The target is a small, acid-soluble spore protein of the alpha/beta type from Bacillota.

Target sequence: MPKNAKSPSGKGKQKKPKELTPLDRLKLEIAKELGLAEKIASAGWAELTAAESGRLGGVLNRRLKELQLAIGPKGTLIPTAKS

Starting nanobody binder, numbered sequentially along its chain: QVQLVESGGGLVQAGGSLRLSCAASGRTDSIRNMGWFRQAPGKEREIVGAINLIVEIAYYADSVRGRVTISRDYAQNTVYLQMNSLKPEDTAVYYCAAIPRWIPGGLSPDGAYNYWGQGTQVTVSS

All structures and binding outcomes here are computed predictions, and none has been measured.

Binder Val55, in the CDR2 loop, rests against target Leu26 and Leu77. Is the binder weaker or stronger with V55I? Neither, by prediction. Isoleucine keeps both contacts and reaches target Pro22, while binder Gly105 loses its backbone hydrogen bond to target Glu66. The gain and loss may cancel. The starting design remains the parent sequence, the best so far and the basis for the next mutation.

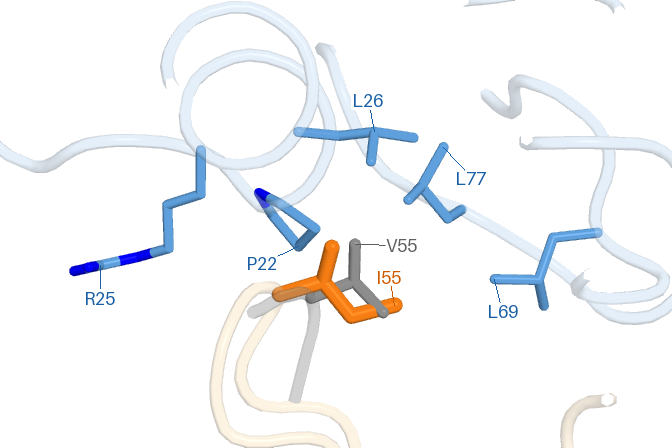
V55I is shown with the old side chain in gray, the new one in orange, and target residues including Pro22, Leu26 and Leu77 in blue. Throughout, dashed lines are the polar contacts of just the one model drawn; the text counts only contacts that most of the models share.

In the binder's CDR3, Pro104 grazes target Glu66, and Gly105 hydrogen-bonds with it, backbone to backbone. What happens to binding with P104V/G105S? It probably deteriorates sharply. No reliable bound arrangement emerges. Proline restricts a backbone and glycine frees it, so replacing both may reshape the loop, though neither mutation can be blamed alone.

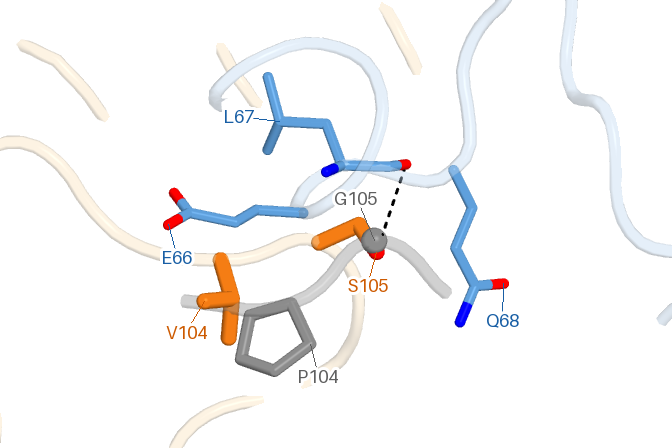
P104V/G105S is shown beside target Glu66, Leu67 and Gln68.

Binder Ile54 lies against target Arg25 and Glu29 and hydrogen-bonds to Arg25 through its backbone. Binder Glu56 touches the same arginine and forms a salt bridge with it. How would you judge the effect of I54T/E56P on affinity? Predicted affinity decreases greatly, and the binder cannot be placed with confidence. Threonine offers less nonpolar surface, while proline removes a charge and constrains the backbone. Either could undo the hold on Arg25.

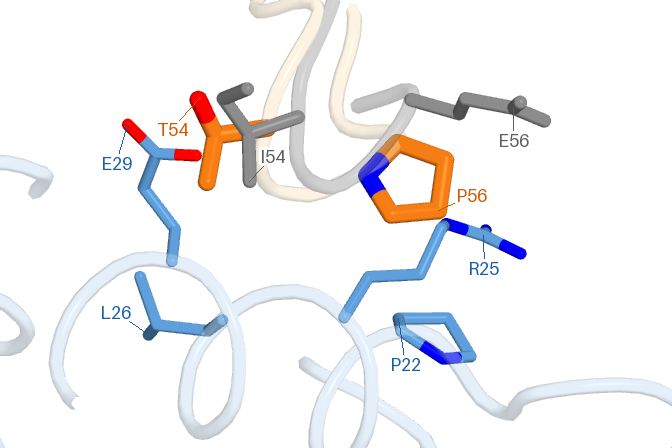
The I54T/E56P variant is laid onto the parent's pose, near target Pro22, Arg25, Leu26 and Glu29.

Binder Arg32, in CDR1, forms a salt bridge with target Glu29, while binder Gly106 has no lasting contact. How does R32K/G106P alter the interaction? The modelled interaction is enhanced, and this becomes the parent sequence. Lys32 keeps the bridge, and Pro106 meets target Gln68. Binder Tyr59 gains packing against target Leu67, and binder Trp102 trades its hydrogen bond to target Glu33 for one to Glu66. Trp102 also leaves Glu29, and binder Glu56 loses its bridge to target Arg25. Proline may help by adding surface and stiffening CDR3, but this round does not separate the two mutations.

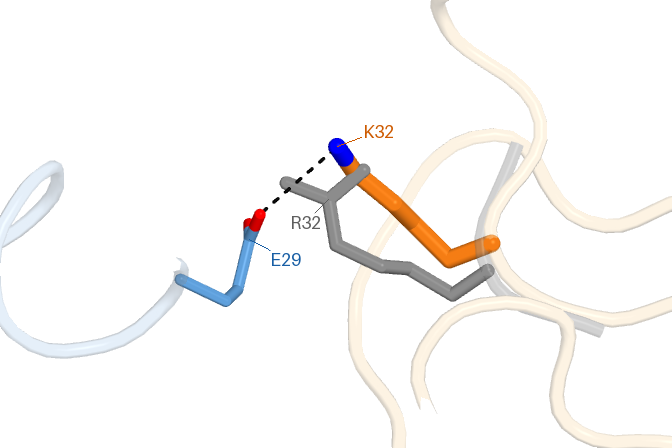
R32K is shown with target Glu29.

Binder Val55 still sits against target Leu26 and Leu77. Is binding weaker or stronger with V55A? Much weaker, the prediction says, with no dependable placement of the binder. Alanine's methyl group is probably too short to reach the leucines, which both valine and isoleucine can do.

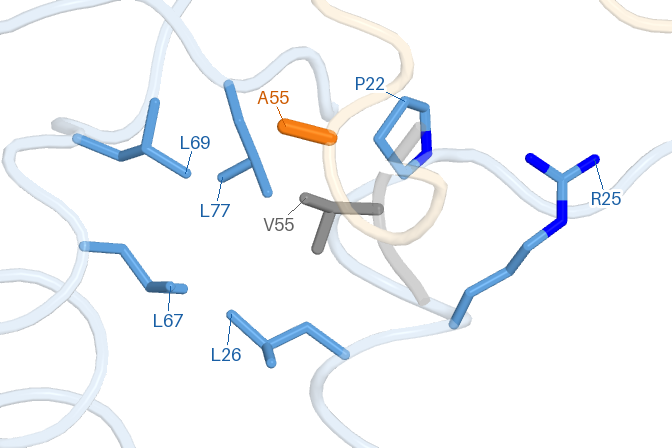
V55A is shown among target residues including Leu26, Leu67, Leu69 and Leu77.

Alongside Val55's contacts with those leucines, binder Tyr59 leans on target Leu67 and hydrogen-bonds to its backbone. What happens when the binder carries V55A/Y59I? Binding probably deteriorates severely, and again no convincing complex appears. V55A did as much alone, so this round shows only that Y59I does not rescue it.

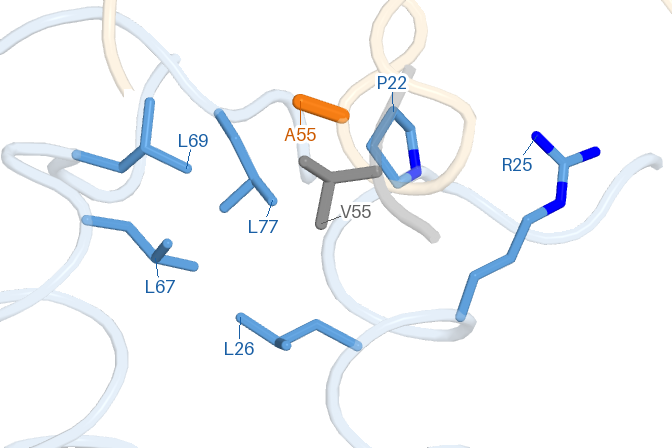
The V55A mutation of this pair is shown near target Leu26, Leu67, Leu69 and Leu77.

Binder Ile54 contacts target Arg25 and Glu29. What effect on affinity would you expect from I54L, which swaps it for an isomer? Computed affinity falls steeply, and the binding mode becomes uncertain. Leucine is just as large and similarly hydrophobic, but it branches one carbon farther from the backbone, which suggests that shape matters here.

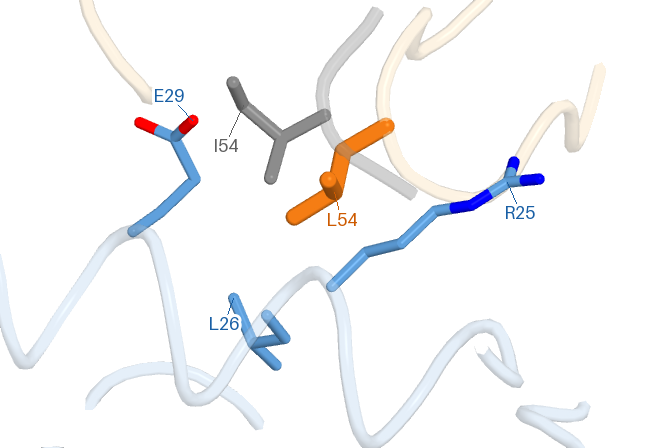
I54L is shown next to target Arg25, Leu26 and Glu29.

Binder Asn52 only brushes target Leu67. How does N52K change the interaction? The predicted interaction is diminished. Lysine settles against Leu67, and binder Glu56 and Trp102 regain their bridge to target Arg25 and contact with target Glu29, respectively. However, binder Tyr59 loses its hold on Leu67, and binder Ile54 loses its hydrogen bond to Arg25. The longer side chain may make its contact at its neighbors' expense.

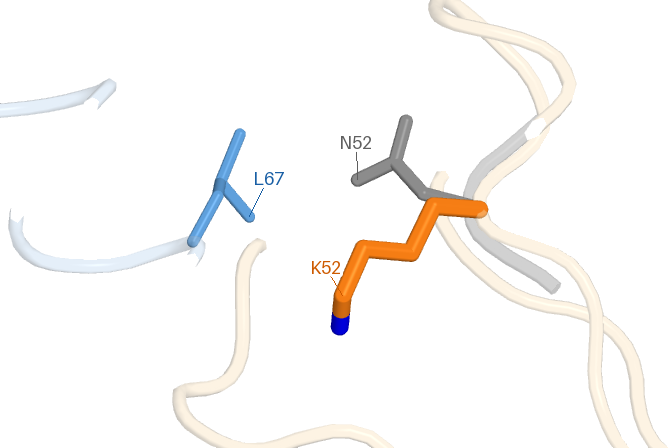
N52K is shown with target Leu67.

Binder Tyr59 holds target Leu67 by packing and a hydrogen bond, and binder Pro104 now lies against target Glu66. Is the binder weaker or stronger with Y59S/P104D? Weaker, as modelled. Ser59 makes no consistent contact, and Asp104 hardly reaches Glu66. Binder Trp102 loses its hydrogen bond to Glu66 and its contact with Leu67, and gains elsewhere, such as binder Ile57 meeting target Leu77, do not compensate. Serine may be too short, and aspartate may be repelled by the glutamate, but their separate effects are unknown.

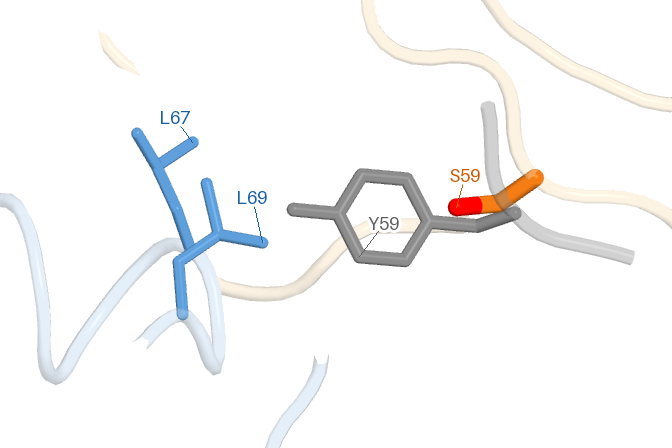
Y59S is shown beside target Leu67 and Leu69.

Binder Gly105 by now only skims target Glu66. What happens to binding with G105R? It probably improves, and the mutation joins the parent sequence. The binder shifts on the target, yet Arg105 finds no steady partner, so the contacts do not explain the gain. Glycine is evidently dispensable here, at least in this parent.

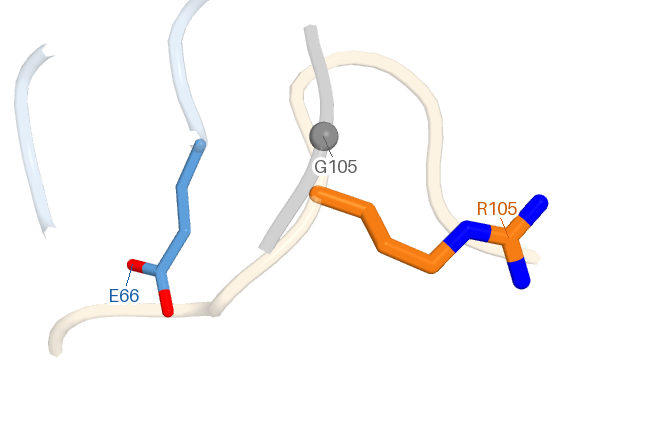
G105R is shown near target Glu66.

Binder Ile103 has no persistent contact with the target. How would you rate the effect of I103L on affinity? Predicted affinity increases greatly, making this the new parent sequence. Leu103 itself only grazes target Glu66, but the binder shifts again. Its Lys32 now lies against target Glu29, adds a salt bridge to target Glu33, and escapes the like charge of the target's own Lys32. Binder Val55 gains contact with target Leu67 as binder Trp102 loses it. The benefit seems to be indirect, arising from a better seating of other residues.

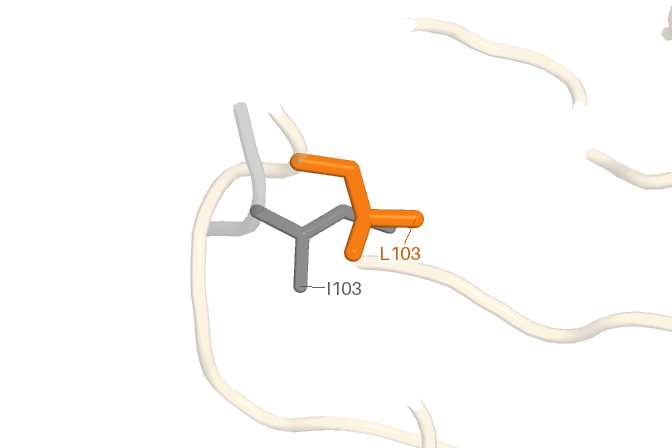
I103L is shown with no target residue close enough to be drawn.

Binder Pro106 nestles against target Leu67 and Gln68. What does P106L do to the interaction? The computed interaction is greatly diminished. Leucine touches the same residues, but binder Lys32 and Trp102 lose their salt bridge and packing with target Glu33, and Leu67 passes from binder Val55 back to Trp102. The previous round's changes are partly undone, suggesting that proline's ring holds the loop in a useful shape.

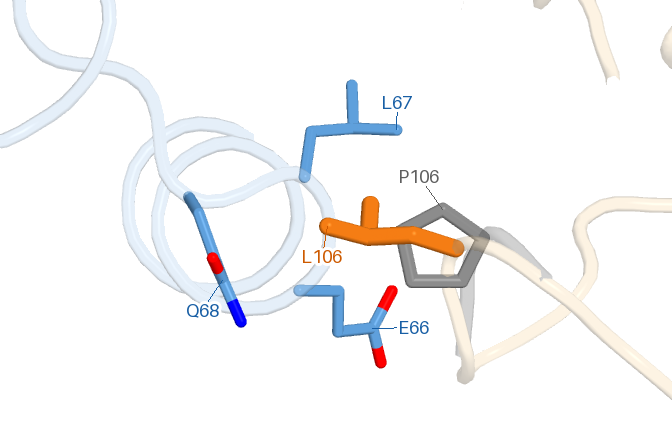
P106L is shown with the old binder laid onto the new pose, near target Glu66, Leu67 and Gln68.

Binder Asn52 now sits against target Leu67. Is binding weaker or stronger with N52F? It is predicted to be far weaker, with no well-defined complex. A phenyl ring might seem a natural partner for leucine, but together with the lysine result, this suggests there is little room for a large side chain.

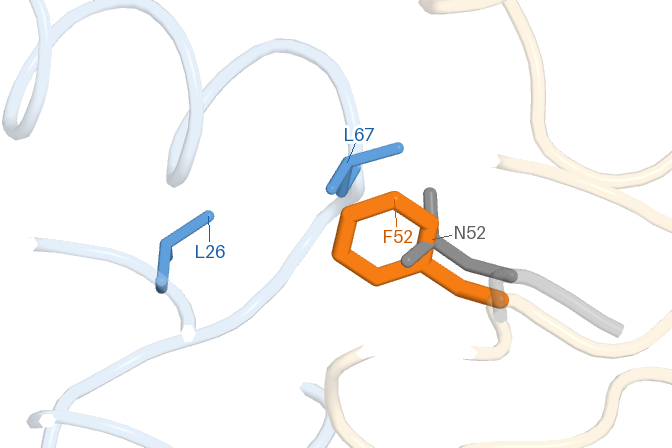
N52F is shown with target Leu26 and Leu67.

Binder Tyr59 still touches target Leu67 and hydrogen-bonds to its backbone. What becomes of binding with Y59L? It probably deteriorates badly, and the binder finds no reliable position. Leucine preserves hydrophobic character, but it lacks both the flat ring and a hydrogen-bonding group, either of which could matter.

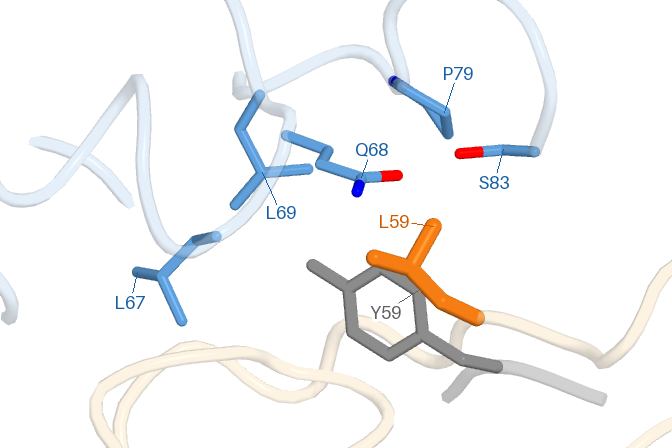
Y59L is shown among target residues including Leu67, Gln68 and Leu69.

Binder Ile57 presses against target Leu69. How do you think I57L affects affinity? Modelled affinity decreases sharply. Leucine still reaches Leu69, but binder Tyr59 loses its packing against target Leu67. The altered branching may disturb that neighbor, although so small a change in contacts hardly accounts for so large a drop.

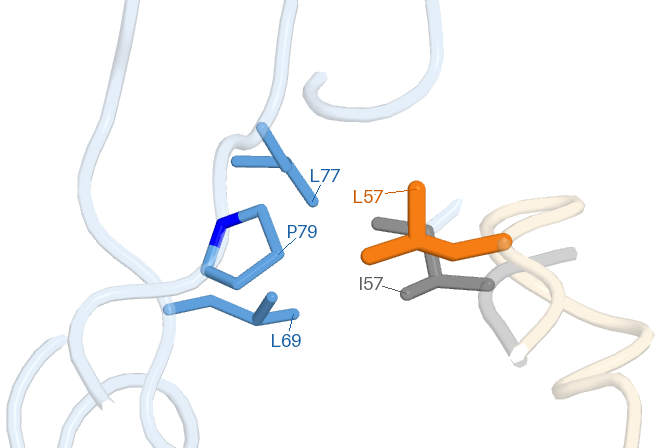
I57L is shown near target Leu69, Leu77 and Pro79.

Binder Lys32 forms salt bridges with target Glu29 and Glu33, while binder Pro106 rests on target Leu67 and Gln68. How does K32D/P106Q alter the interaction? It is expected to be severely diminished, and no trustworthy complex emerges. Aspartate would face the glutamates with a like charge, and glutamine gives up proline's rigidity. Both are plausible causes, and this round cannot tell them apart.

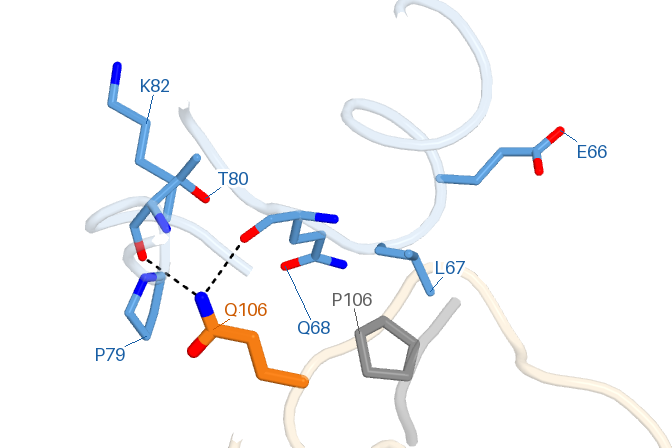
P106Q is shown with target residues including Glu66, Leu67 and Gln68.

Given binder Tyr59's packing and hydrogen bond with target Leu67, is the binder weaker or stronger with Y59H? Neither: predicted binding is about level, and the parent sequence keeps tyrosine. Histidine retains the hydrogen bond to the Leu67 backbone without the packing, and binder Lys32 stops packing against target Glu29. A ring that can donate a hydrogen bond appears to be enough.

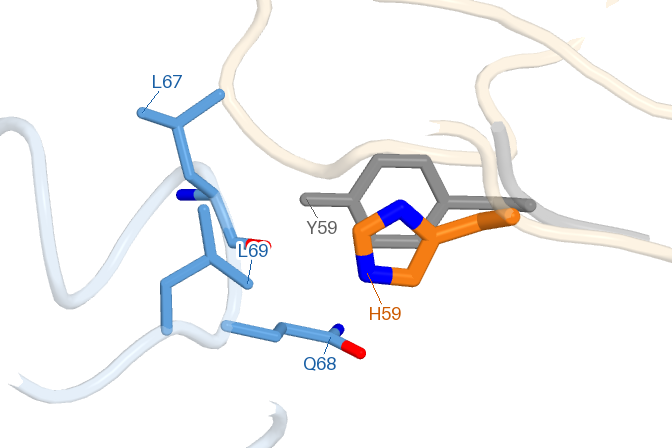
Y59H is shown beside target Leu67, Gln68 and Leu69.

What happens when Y59M replaces that same tyrosine, with its hold on target Leu67, by a flexible chain? Binding probably deteriorates greatly. Methionine makes no lasting contact, and binder Val55 also loses Leu67. Set beside histidine and leucine, this suggests that nonpolar bulk cannot substitute for a well-placed hydrogen bond donor.

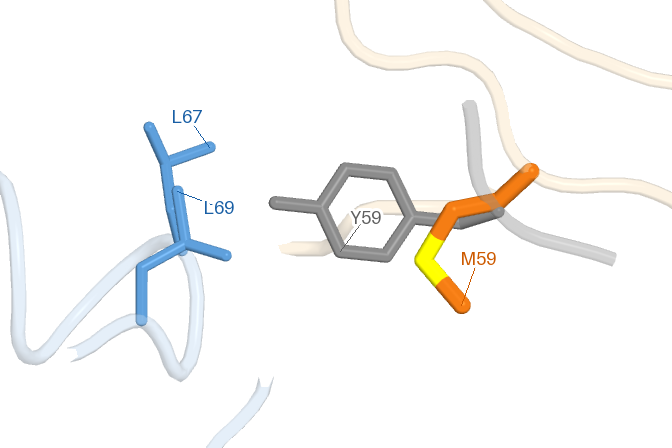
Y59M is shown near target Leu67 and Leu69.

Binder Ile54 still fits against target Arg25 and Glu29, with its backbone bonded to the arginine. How would you assess the effect of I54Y on affinity? Predicted affinity drops heavily, leaving no credible bound arrangement. The ring is probably too bulky for a position where even leucine is poorly tolerated.

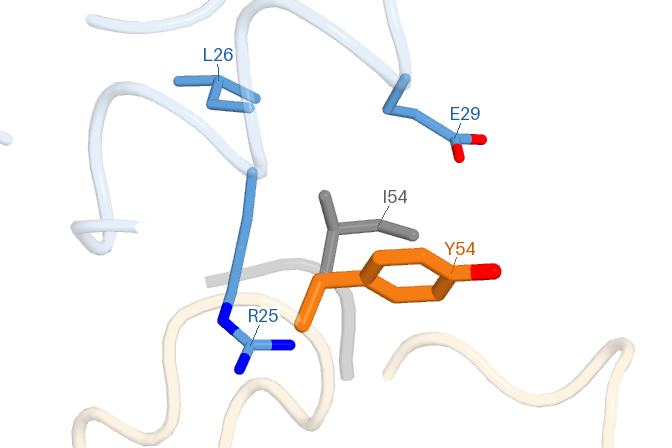
I54Y is shown with target Arg25, Leu26 and Glu29.

The best design overall carries R32K/I103L/G105R/G106P. It is predicted to bind far better than the starting nanobody, and its interface is modelled with confidence.

Final sequence: QVQLVESGGGLVQAGGSLRLSCAASGRTDSIKNMGWFRQAPGKEREIVGAINLIVEIAYYADSVRGRVTISRDYAQNTVYLQMNSLKPEDTAVYYCAAIPRWLPRPLSPDGAYNYWGQGTQVTVSS

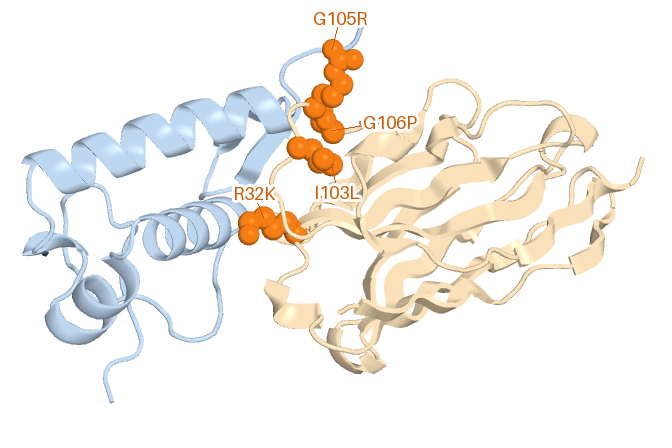
The whole final complex is shown with the target in pale blue, the binder in pale orange, and side chains that differ from the start as orange spheres.

The predictions favor a binder that covers the target's Leu26, Leu67, Leu69 and Leu77 with closely fitting side chains and complements the nearby charges. In the binder's CDR2, that means isoleucine at 54 and 57, valine or isoleucine at 55, and compact asparagine at 52. Position 59 does best with tyrosine or histidine, which can hydrogen-bond to the backbone of target Leu67. In the final model, binder Lys32 pairs with target Glu29 and Glu33, and binder Glu56 with target Arg25, though neither position was mutated alone.

In the binder's CDR3, Trp102 spans target Leu26, Glu29, Glu33 and Arg63 and looks central, but it was never varied. The predictions favor proline at 106, against target Leu67 and Gln68, along with leucine at 103 and arginine at 105, which seem to act through how the binder sits. They disfavor shrinking binder position 55, enlarging 52 or 54, and putting a purely nonpolar side chain at 59. Less certainly, they disfavor an acid at 32 or the loss of Pro104. Even a conservative swap deserves care, since changing isoleucine to leucine greatly helps predicted binding at 103 and greatly harms it at 54 and 57.